The target is an acyltransferase from Coriobacteriia, possibly a single domain of it.

Target sequence: MNKIAKALKWGASALRVAKMCVVAGNWFKIASDKPLYLGKGARVILDEGASLSIGAGVYLSPECFVQVTKGATLVLEDGVYMNEGCRVTAVQSALIGANTLFGPNVQIYDRDHEFDCRGVSSKLTYAPVSIGQHCCLCANAVVKRGSSIACRPLVSENPVVTCDLTESGALYAGAPARLV

Starting minibinder: MNASLYKEDGKLIFELSNYDEEDDSYWELKAIYEGGKITFSVKFDDDDDDEDEILERFKDNIEFNIKSALKR

Computed backbone of the complex, before any changes:
Amino acid sequence: MNKIAKALKWGASALRVAKMCVVAGNWFKIASDKPLYLGKGARVILDEGASLSIGAGVYLSPECFVQVTKGATLVLEDGVYMNEGCRVTAVQSALIGANTLFGPNVQIYDRDHEFDCRGVSSKLTYAPVSIGQHCCLCANAVVKRGSSIACRPLVSENPVVTCDLTESGALYAGAPARLV
Amino acid sequence: MNASLYKEDGKLIFELSNYDEEDDSYWELKAIYEGGKITFSVKFDDDDDDEDEILERFKDNIEFNIKSALKR
């Protein structure tokens, strides 16, 4: 990418970030020492009372969706990289540790609907999601409520994480994700 | 983004690759551990002027993963 195209790309991001900061007001924190990249079509939705903290050098690729609902907390630590189409929804709390990398279409949820024999319940169930530092979540990974991921796991393509991944530096794969 | 960790000819290799739809570009970052040192290289399909930016962004993750693998 030539210097002019790069400058235009980052300039457009800076305008999107500035608009986001104006809308978010005082309940939004963003580090200033390394700019946030906010890709084209990325959406950040902060409901009343939501808390969002974005560390230095965080990169949100195009079409990423970040939603922090009323009273919820989301922390994206320094250097978190979200590839295109990633979705993070926090309805209670979610933390994504520093330098963790997301492949395309990774999904992080701290909630789910209850089911019974009558169908989907209107009652939501919640459990915090905690993702450690230096993780690699490859394409299409889904992290469900109540999951904790230790620092430094490599999670291969297409896993579904429904439980704690506790072994640091380990490879996890499959649905459900398990040590490989 | 794809990540792989493997051994080849006594070297521990971590590869990270990514397609950027916004720029319609593909890059590969390769880290090779040999003899107590890690060396990095970045390969582009169309443009190579962003090597330092890619290294700055991903180097810490890769070093951590390599060091963790050496302990296993």
């Amino acid at each position: 990418m030539n210097k002019i195209a790069k400058a235009l790309k980052w300039g457009a991001s800076a305008l999107r970030v500035a608009k986001m900061c104006v809308v978010a007001g005082n309940w939004f924190k963003i580090a200033s020492d390394k700019p946030l990249y906010l890709g084209k079509g990325a959406r950040v939705i902060l409901d009343e009372g939501a808390s969002l903290s974005i560390g230095a050098g965080v990169y949100l690729s195009p079409e990423c969706f970040v939603q922090v609902t009323k009273g919820a907390t989301l922390v994206l630590e320094d250097g978190v990289y979200m590839n295109e189409g990633c979705r993070v929804t926090a309805v209670q709390s979610a933390l994504i540790g520093a330098n963790t990398l997301f492949g395309p279409n990774v999904q992080i949820y701290d909630r789910d609907h209850e089911f019974d024999c009558r169908g989907v319940s209107s009652k939501l169930t919640y459990a915090p999601v905690s993702i450690g530092q230096h993780c690699c979540l490859c394409a299409n990974a889904v992290v469900k409520r109540g999951s904790s991921i230790a620092c430094r796991p490599l999670v291969s393509e297409n896993p579904v994480v429904t439980c704690d991944l506790t072994e640091s530096g380990a490879l996890y794969a499959g649905a459900p994700a398990r040590l490989v | 983004m794809n990540a792989s960790l493997y051994k080849e000819d006594g070297k521990l290799i971590f590869e990270l690759s990514n397609y950027d739809e916004e720029d319609d570009s593909y890059w590969e970052l390769k880290a090779i551990y040999e003899g107590g040192k890690i060396t990095f290289s970045v390969k582009f399909d169309d443009d190579d002027d962003d090597e330092d930016e890619i290294l700055e962004r991903f180097k810490d993750n890769i070093e951590f993963n390599i060091k963790s693998a050496l302990k296993r």

All structures and binding outcomes here are computed predictions, and none has been measured.

## Candidate 1: S25V + D49F

S25V + D49F is predicted to strengthen binding. Binder position 25, in the third strand, has no steady contact as either residue. In a loop, Phe49 grazes the target's Met1, which Asp49 did not. That hydrophobic touch may help, but it hardly explains the gain, especially as the binder's Asp20 loses its salt bridge to target Lys9. Both changes enter the baseline.

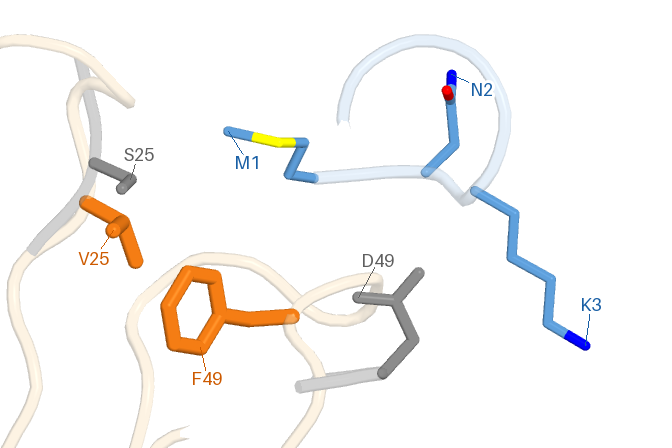
D49F and S25V with target Met1, Asn2 and Lys3, showing old side chains in gray, new ones in orange and target residues in blue. Dashes in these pictures mark polar contacts in a single prediction; some don't hold up in repeat predictions, and the text doesn't count them.

## Candidate 2: N61M + F64T

N61M + F64T ranks worse than the baseline. In the binder's helix, Asn61 hydrogen-bonds to the target backbone at Asn99, His134 and Cys135, while Phe64 rests against His134 and Arg152. Methionine cannot reproduce those bonds, and threonine offers much less surface than a ring. Either could matter, but the candidate has no reliable pose to inspect.

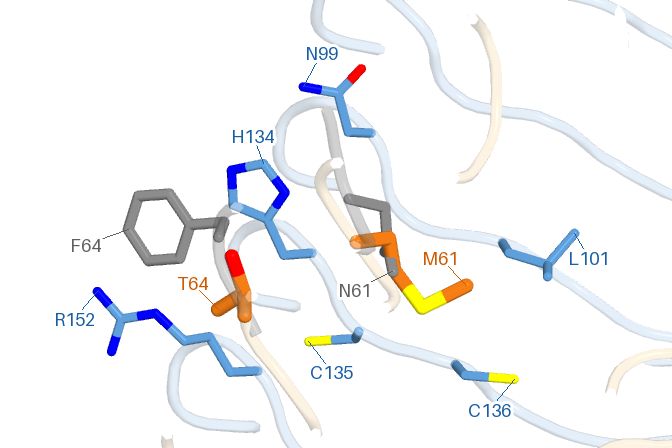
N61M and F64T with target Asn99, Leu101, His134, Cys135 and Arg152.

## Candidate 3: R57H + N61L

With R57H + N61L, predicted binding is far weaker, and the binder cannot be placed confidently. The baseline's helical Arg57 lies against target Tyr59 and Tyr81 and hydrogen-bonds to the backbone of Gly57. The shorter histidine probably cannot reach as far, and leucine removes Asn61's amide. The pair is dropped.

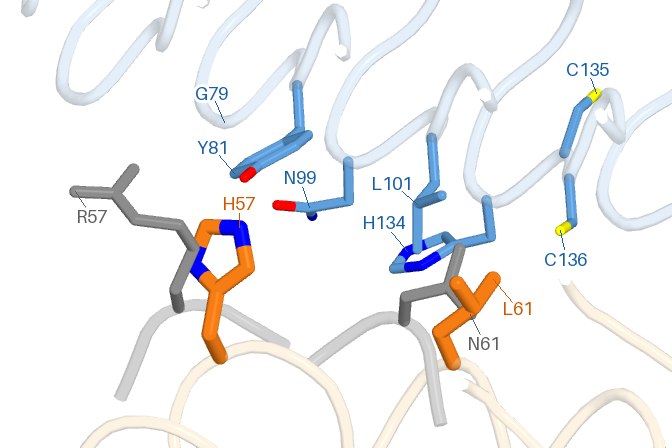
N61L and R57H with target Tyr81, Asn99, Leu101 and His134.

## Candidate 4: M1R + E21Q + F64W

M1R + E21Q + F64W underperforms in silico. The binder's Met1 leaned on target Tyr81 and Leu101, whereas Arg1 only brushes Glu157, and the binder's Leu16 also loses Leu101. Gln21 removes a negative charge beside target Glu84 and bonds to it through the backbone, though binder Glu22 loses a similar bond. Trp64 keeps the same partners as Phe64. Lost hydrophobic contact is the likeliest cost.

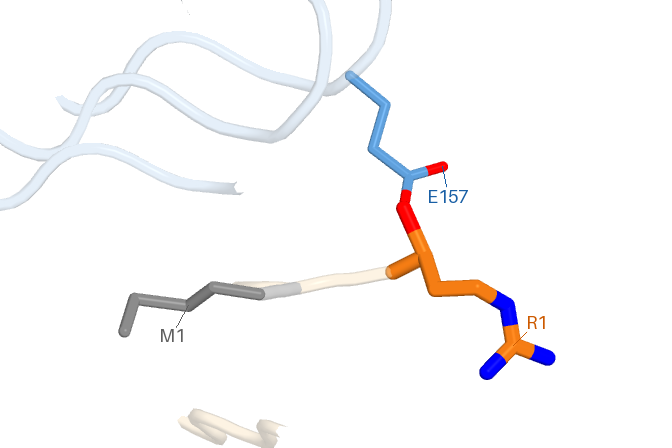
M1R with target Glu157, the old binder laid onto the new pose.

## Candidate 5: D48E + F49V + R57E

D48E + F49V + R57E is computed to be strongly unfavorable. Binder residues 48 and 49 both touched the target's Met1; one grows longer and the other loses its ring. Glu57 reverses the charge beside the target's tyrosines, whose rings generally suit a cation. With no trustworthy pose, the cause stays uncertain, though both candidates that replace Arg57 rank far worse.

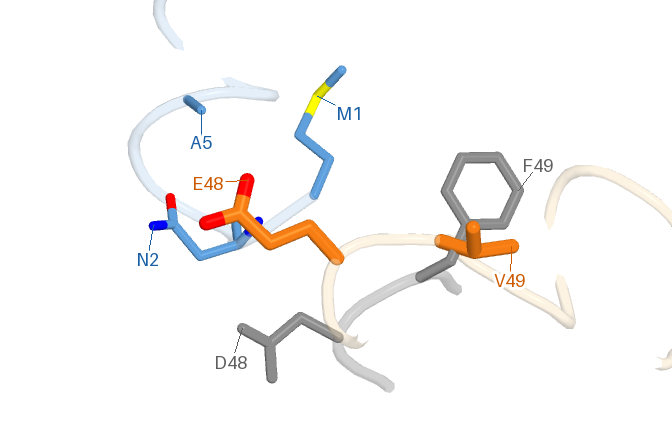
D48E and F49V with target Met1, Asn2 and Ala5, the variant laid onto the earlier pose.

## Candidate 6: D23L + E53Q

D23L + E53Q is predicted to weaken binding sharply and leaves the pose unresolved. The binder's loop residue Asp23 formed a salt bridge with target Lys9, and helical Glu53 formed one with Lys6. Neutralizing both plausibly loosens the hold on this positively charged target helix.

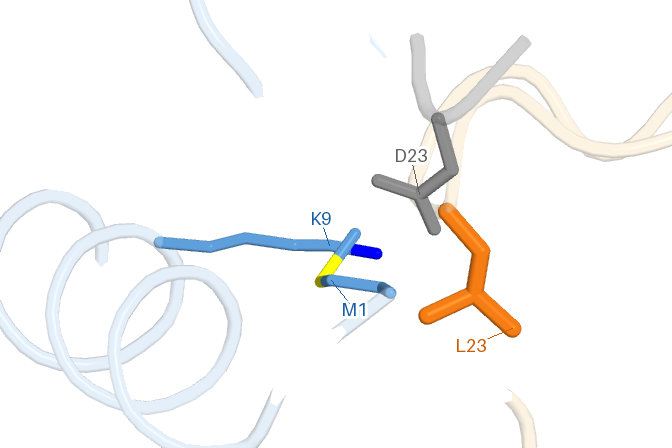
D23L with target Met1 and Lys9, the variant laid onto the earlier pose.

## Candidate 7: E21H + D60N

E21H + D60N ranks better. The binder's Glu21 pressed one negative charge against another, target Glu84. His21 keeps the contact and hydrogen-bonds to Glu84 through both side chain and backbone. Helical position 60 still only skims target Asn99 and His134, and binder Met1 slips off Leu101. Trading repulsion for hydrogen bonding is the more likely source of the gain, and both changes are kept.

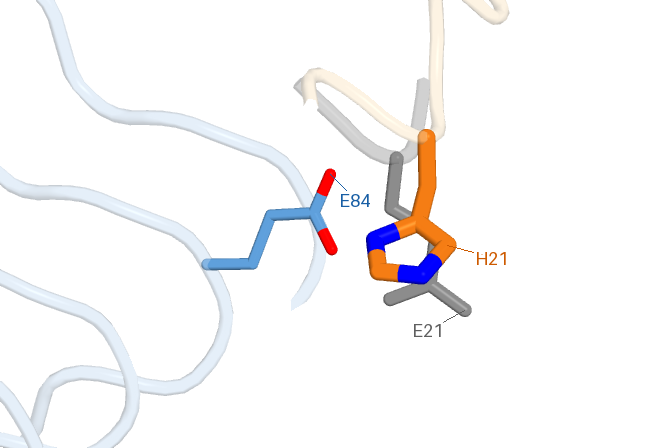
E21H with target Glu84.

## Candidate 8: M1K + E22Y

Predicted binding is much weaker with M1K + E22Y, and no dependable pose emerges. The binder's Glu22 hydrogen-bonded to target Tyr37 and nestled against it and Pro62, where a bulky tyrosine may not fit. Lys1 puts a charge where methionine met target Tyr81, echoing the arginine in candidate 4. Either change could be responsible.

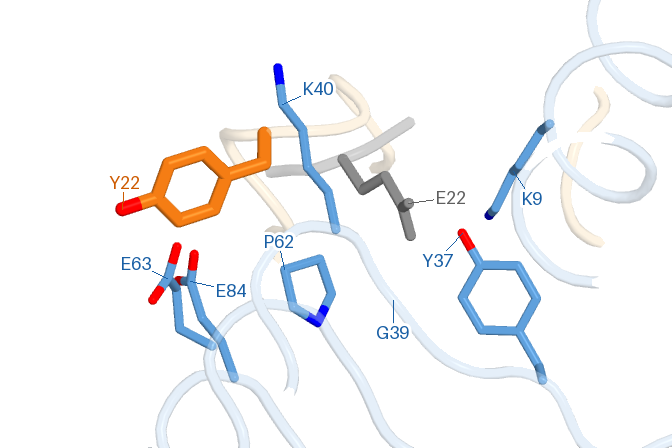
E22Y with target Tyr37, Lys40, Pro62 and Glu84.

## Candidate 9: A3P + N61F

A3P + N61F ranks about level with the baseline. In the binder's first strand, Pro3 sits more firmly against target Cys136 and Leu154 than alanine did. Phe61 gives up asparagine's hydrogen bonds but covers target Leu101, His134, Cys135 and Cys136. Binder Met1 regains Leu101, while His21 loses its backbone bond to Glu84.

Asn61's bonds therefore look replaceable, perhaps offset here by the broad ring or by Pro3. The baseline is unchanged.

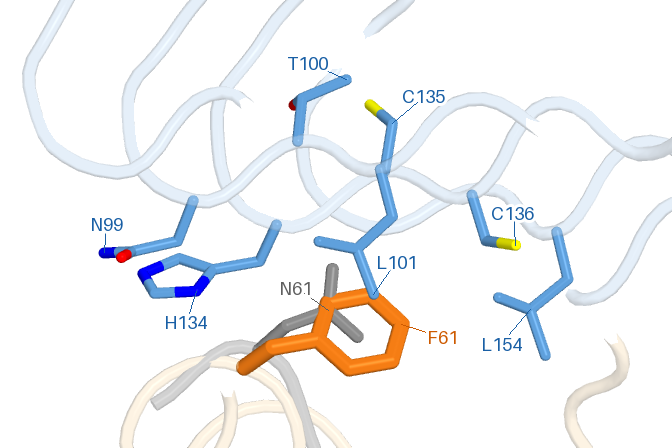
N61F with target Asn99, Leu101, His134, Cys135 and Cys136.

## Candidate 10: D23S + R72Q

D23S + R72Q leaves predicted binding essentially unchanged. Ser23 forfeits the salt bridge to target Lys9, and Gln72, at the binder's tail, loses a hydrogen bond to the backbone of target Gly169. Binder Asn65 picks up contact with Arg152. Losing the Lys9 bridge alone thus seems unlikely to explain candidate 6. Neither change is kept.

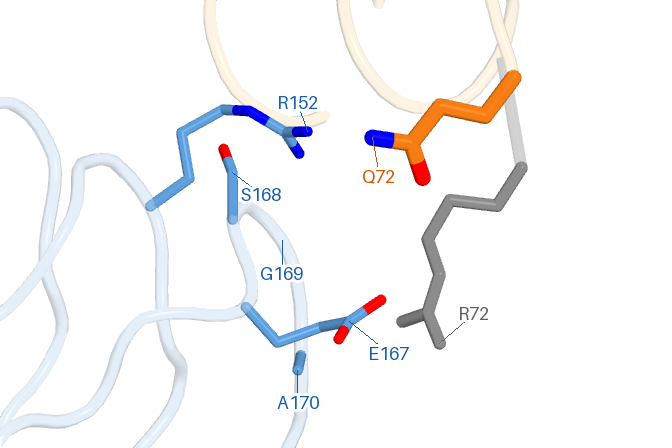
R72Q with target Arg152, Ser168 and Gly169.

## Candidate 11: A3P + F14M + F64Y

A3P + F14M + F64Y outperforms the baseline in silico. Pro3 now settles against target Cys136 and Cys138, and binder Met1 again recovers Leu101. Met14, in the second strand, touches Cys136 as lightly as phenylalanine did. Tyr64 stays against target His134 but leaves Arg152. Snugger nonpolar packing near the binder's N-terminus may help, though no change is isolated. All three carry forward.

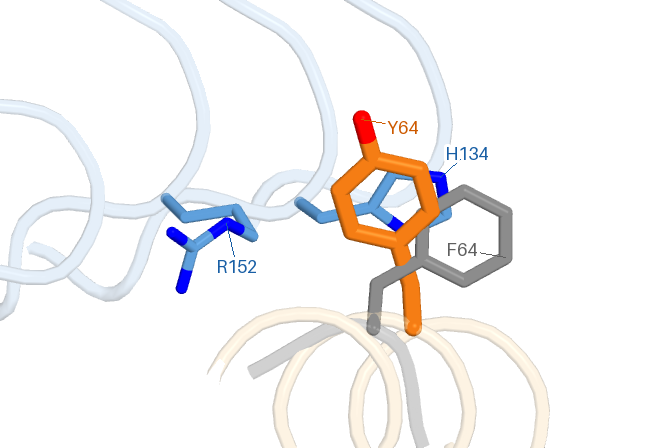
F64Y with target His134 and Arg152.

## Candidate 12: N2S + D20R

N2S + D20R ranks far worse. Binder position 2 has no steady contact before or after. Asp20 sat near target Glu84, so arginine might seem a natural partner, yet the binder adopts a different pose in which Arg20 finds no lasting contact. The local contacts do not explain the shift.

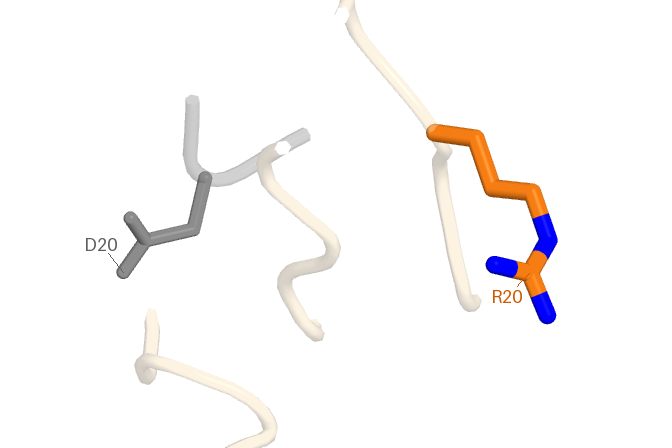
D20R, with the old binder laid onto the new pose and no target residue close enough to draw.

## Candidate 13: E53K + E56K

E53K + E56K is computed to be unfavorable. In the binder's helix, Lys56 loses glutamate's salt bridge to target Lys34. Glu53 had by now only glancing contact with target Met1, Lys6 and Trp10, and Lys53 retains just Trp10. Elsewhere, binder Asp46 replaces Asp48 in bonding to the target's Met1 backbone, and Glu22 meets Lys9. Positive charges probably suit this lysine-rich surface poorly.

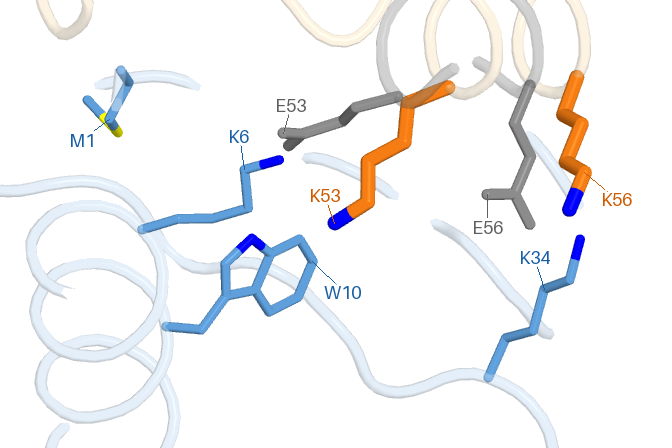
E53K and E56K with target Met1, Lys6, Trp10 and Lys34.

## Candidate 14: F44L + S68D

Predicted binding is stronger with F44L + S68D. Near the end of the binder's helix, Ser68 had no steady partner, whereas Asp68 forms a salt bridge with target Arg152. Position 44, in the fourth strand, stays out of contact. The first strand also engages: binder Leu5 meets target Val155 and pairs backbones with Ser156, while Tyr6 meets Pro159. Both the bridge and the strand pairing may contribute, and the two changes join the baseline.

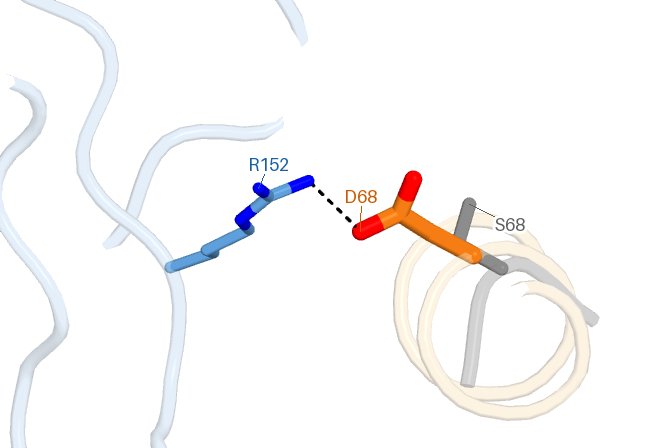
S68D with target Arg152.

## Candidate 15: N2K + D45S

N2K + D45S is predicted to strengthen binding. The binder's Lys2 lies against target Val161, as Asn2 did in the baseline, and loop position 45 makes no steady contact either way. Binder Pro3 gains contact with target Cys163, but this small difference does not clearly account for the result. Both changes are kept.

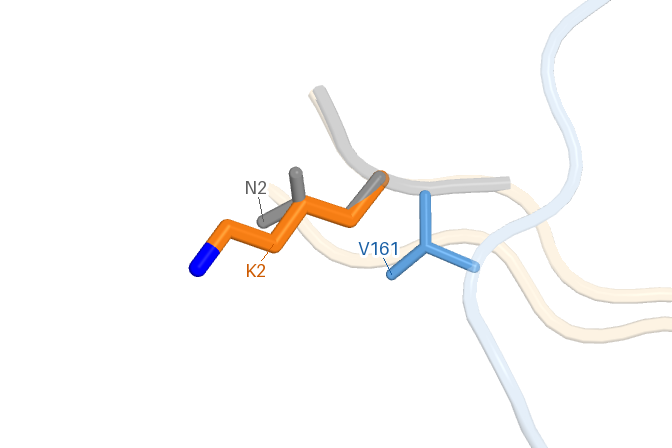
N2K with target Val161.

## The final design

Candidate 15 is the best design overall. It ranks far better than the start, and its predicted interface is confident. It carries N2K + A3P + F14M + E21H + S25V + F44L + D45S + D49F + D60N + F64Y + S68D.

Final sequence: MKPSLYKEDGKLIMELSNYDHEDDVYWELKAIYEGGKITFSVKLSDDDFDEDEILERFKNNIEYNIKDALKR

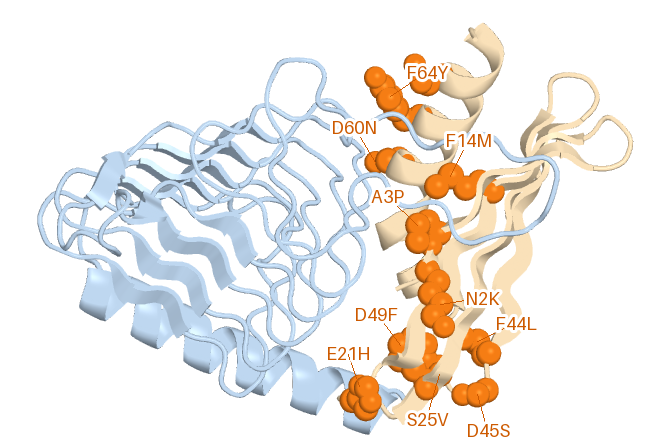
The final complex, with the target pale blue, the binder pale orange and side chains that differ from the start as orange spheres.

## What this target wants

Because changes came in groups, these preferences are inferences. The predictions favor nonpolar cover for target Tyr81 and Leu101, supplied by binder Met1, Leu16 and Phe58, with the long, cationic Arg57 across target Tyr59 and Tyr81. Near target His134, they favor Tyr or Phe at binder position 64 and Asn at 61, where Phe is tolerated alongside Pro3. The binder's first strand pairs with the target backbone through Pro3, Leu5 and Lys7, reaching Ser156 and Thr162.

Around the edges, the predictions favor a hydrogen-bond donor such as His21 facing target Glu84, and Glu22 beside Tyr37. Acidic binder residues suit the target's positive charges, with Asp68 at Arg152 and Asp50 at Lys6, while Asp23's bridge to Lys9 appears dispensable.

The changes to avoid, on these predictions, are a positive charge at binder position 1, replacement of Arg57, Met or Leu at 61, and lysines at 53 and 56. Arg20, Tyr22 and the pairing of Leu23 with Gln53 also belong to candidates that rank far worse.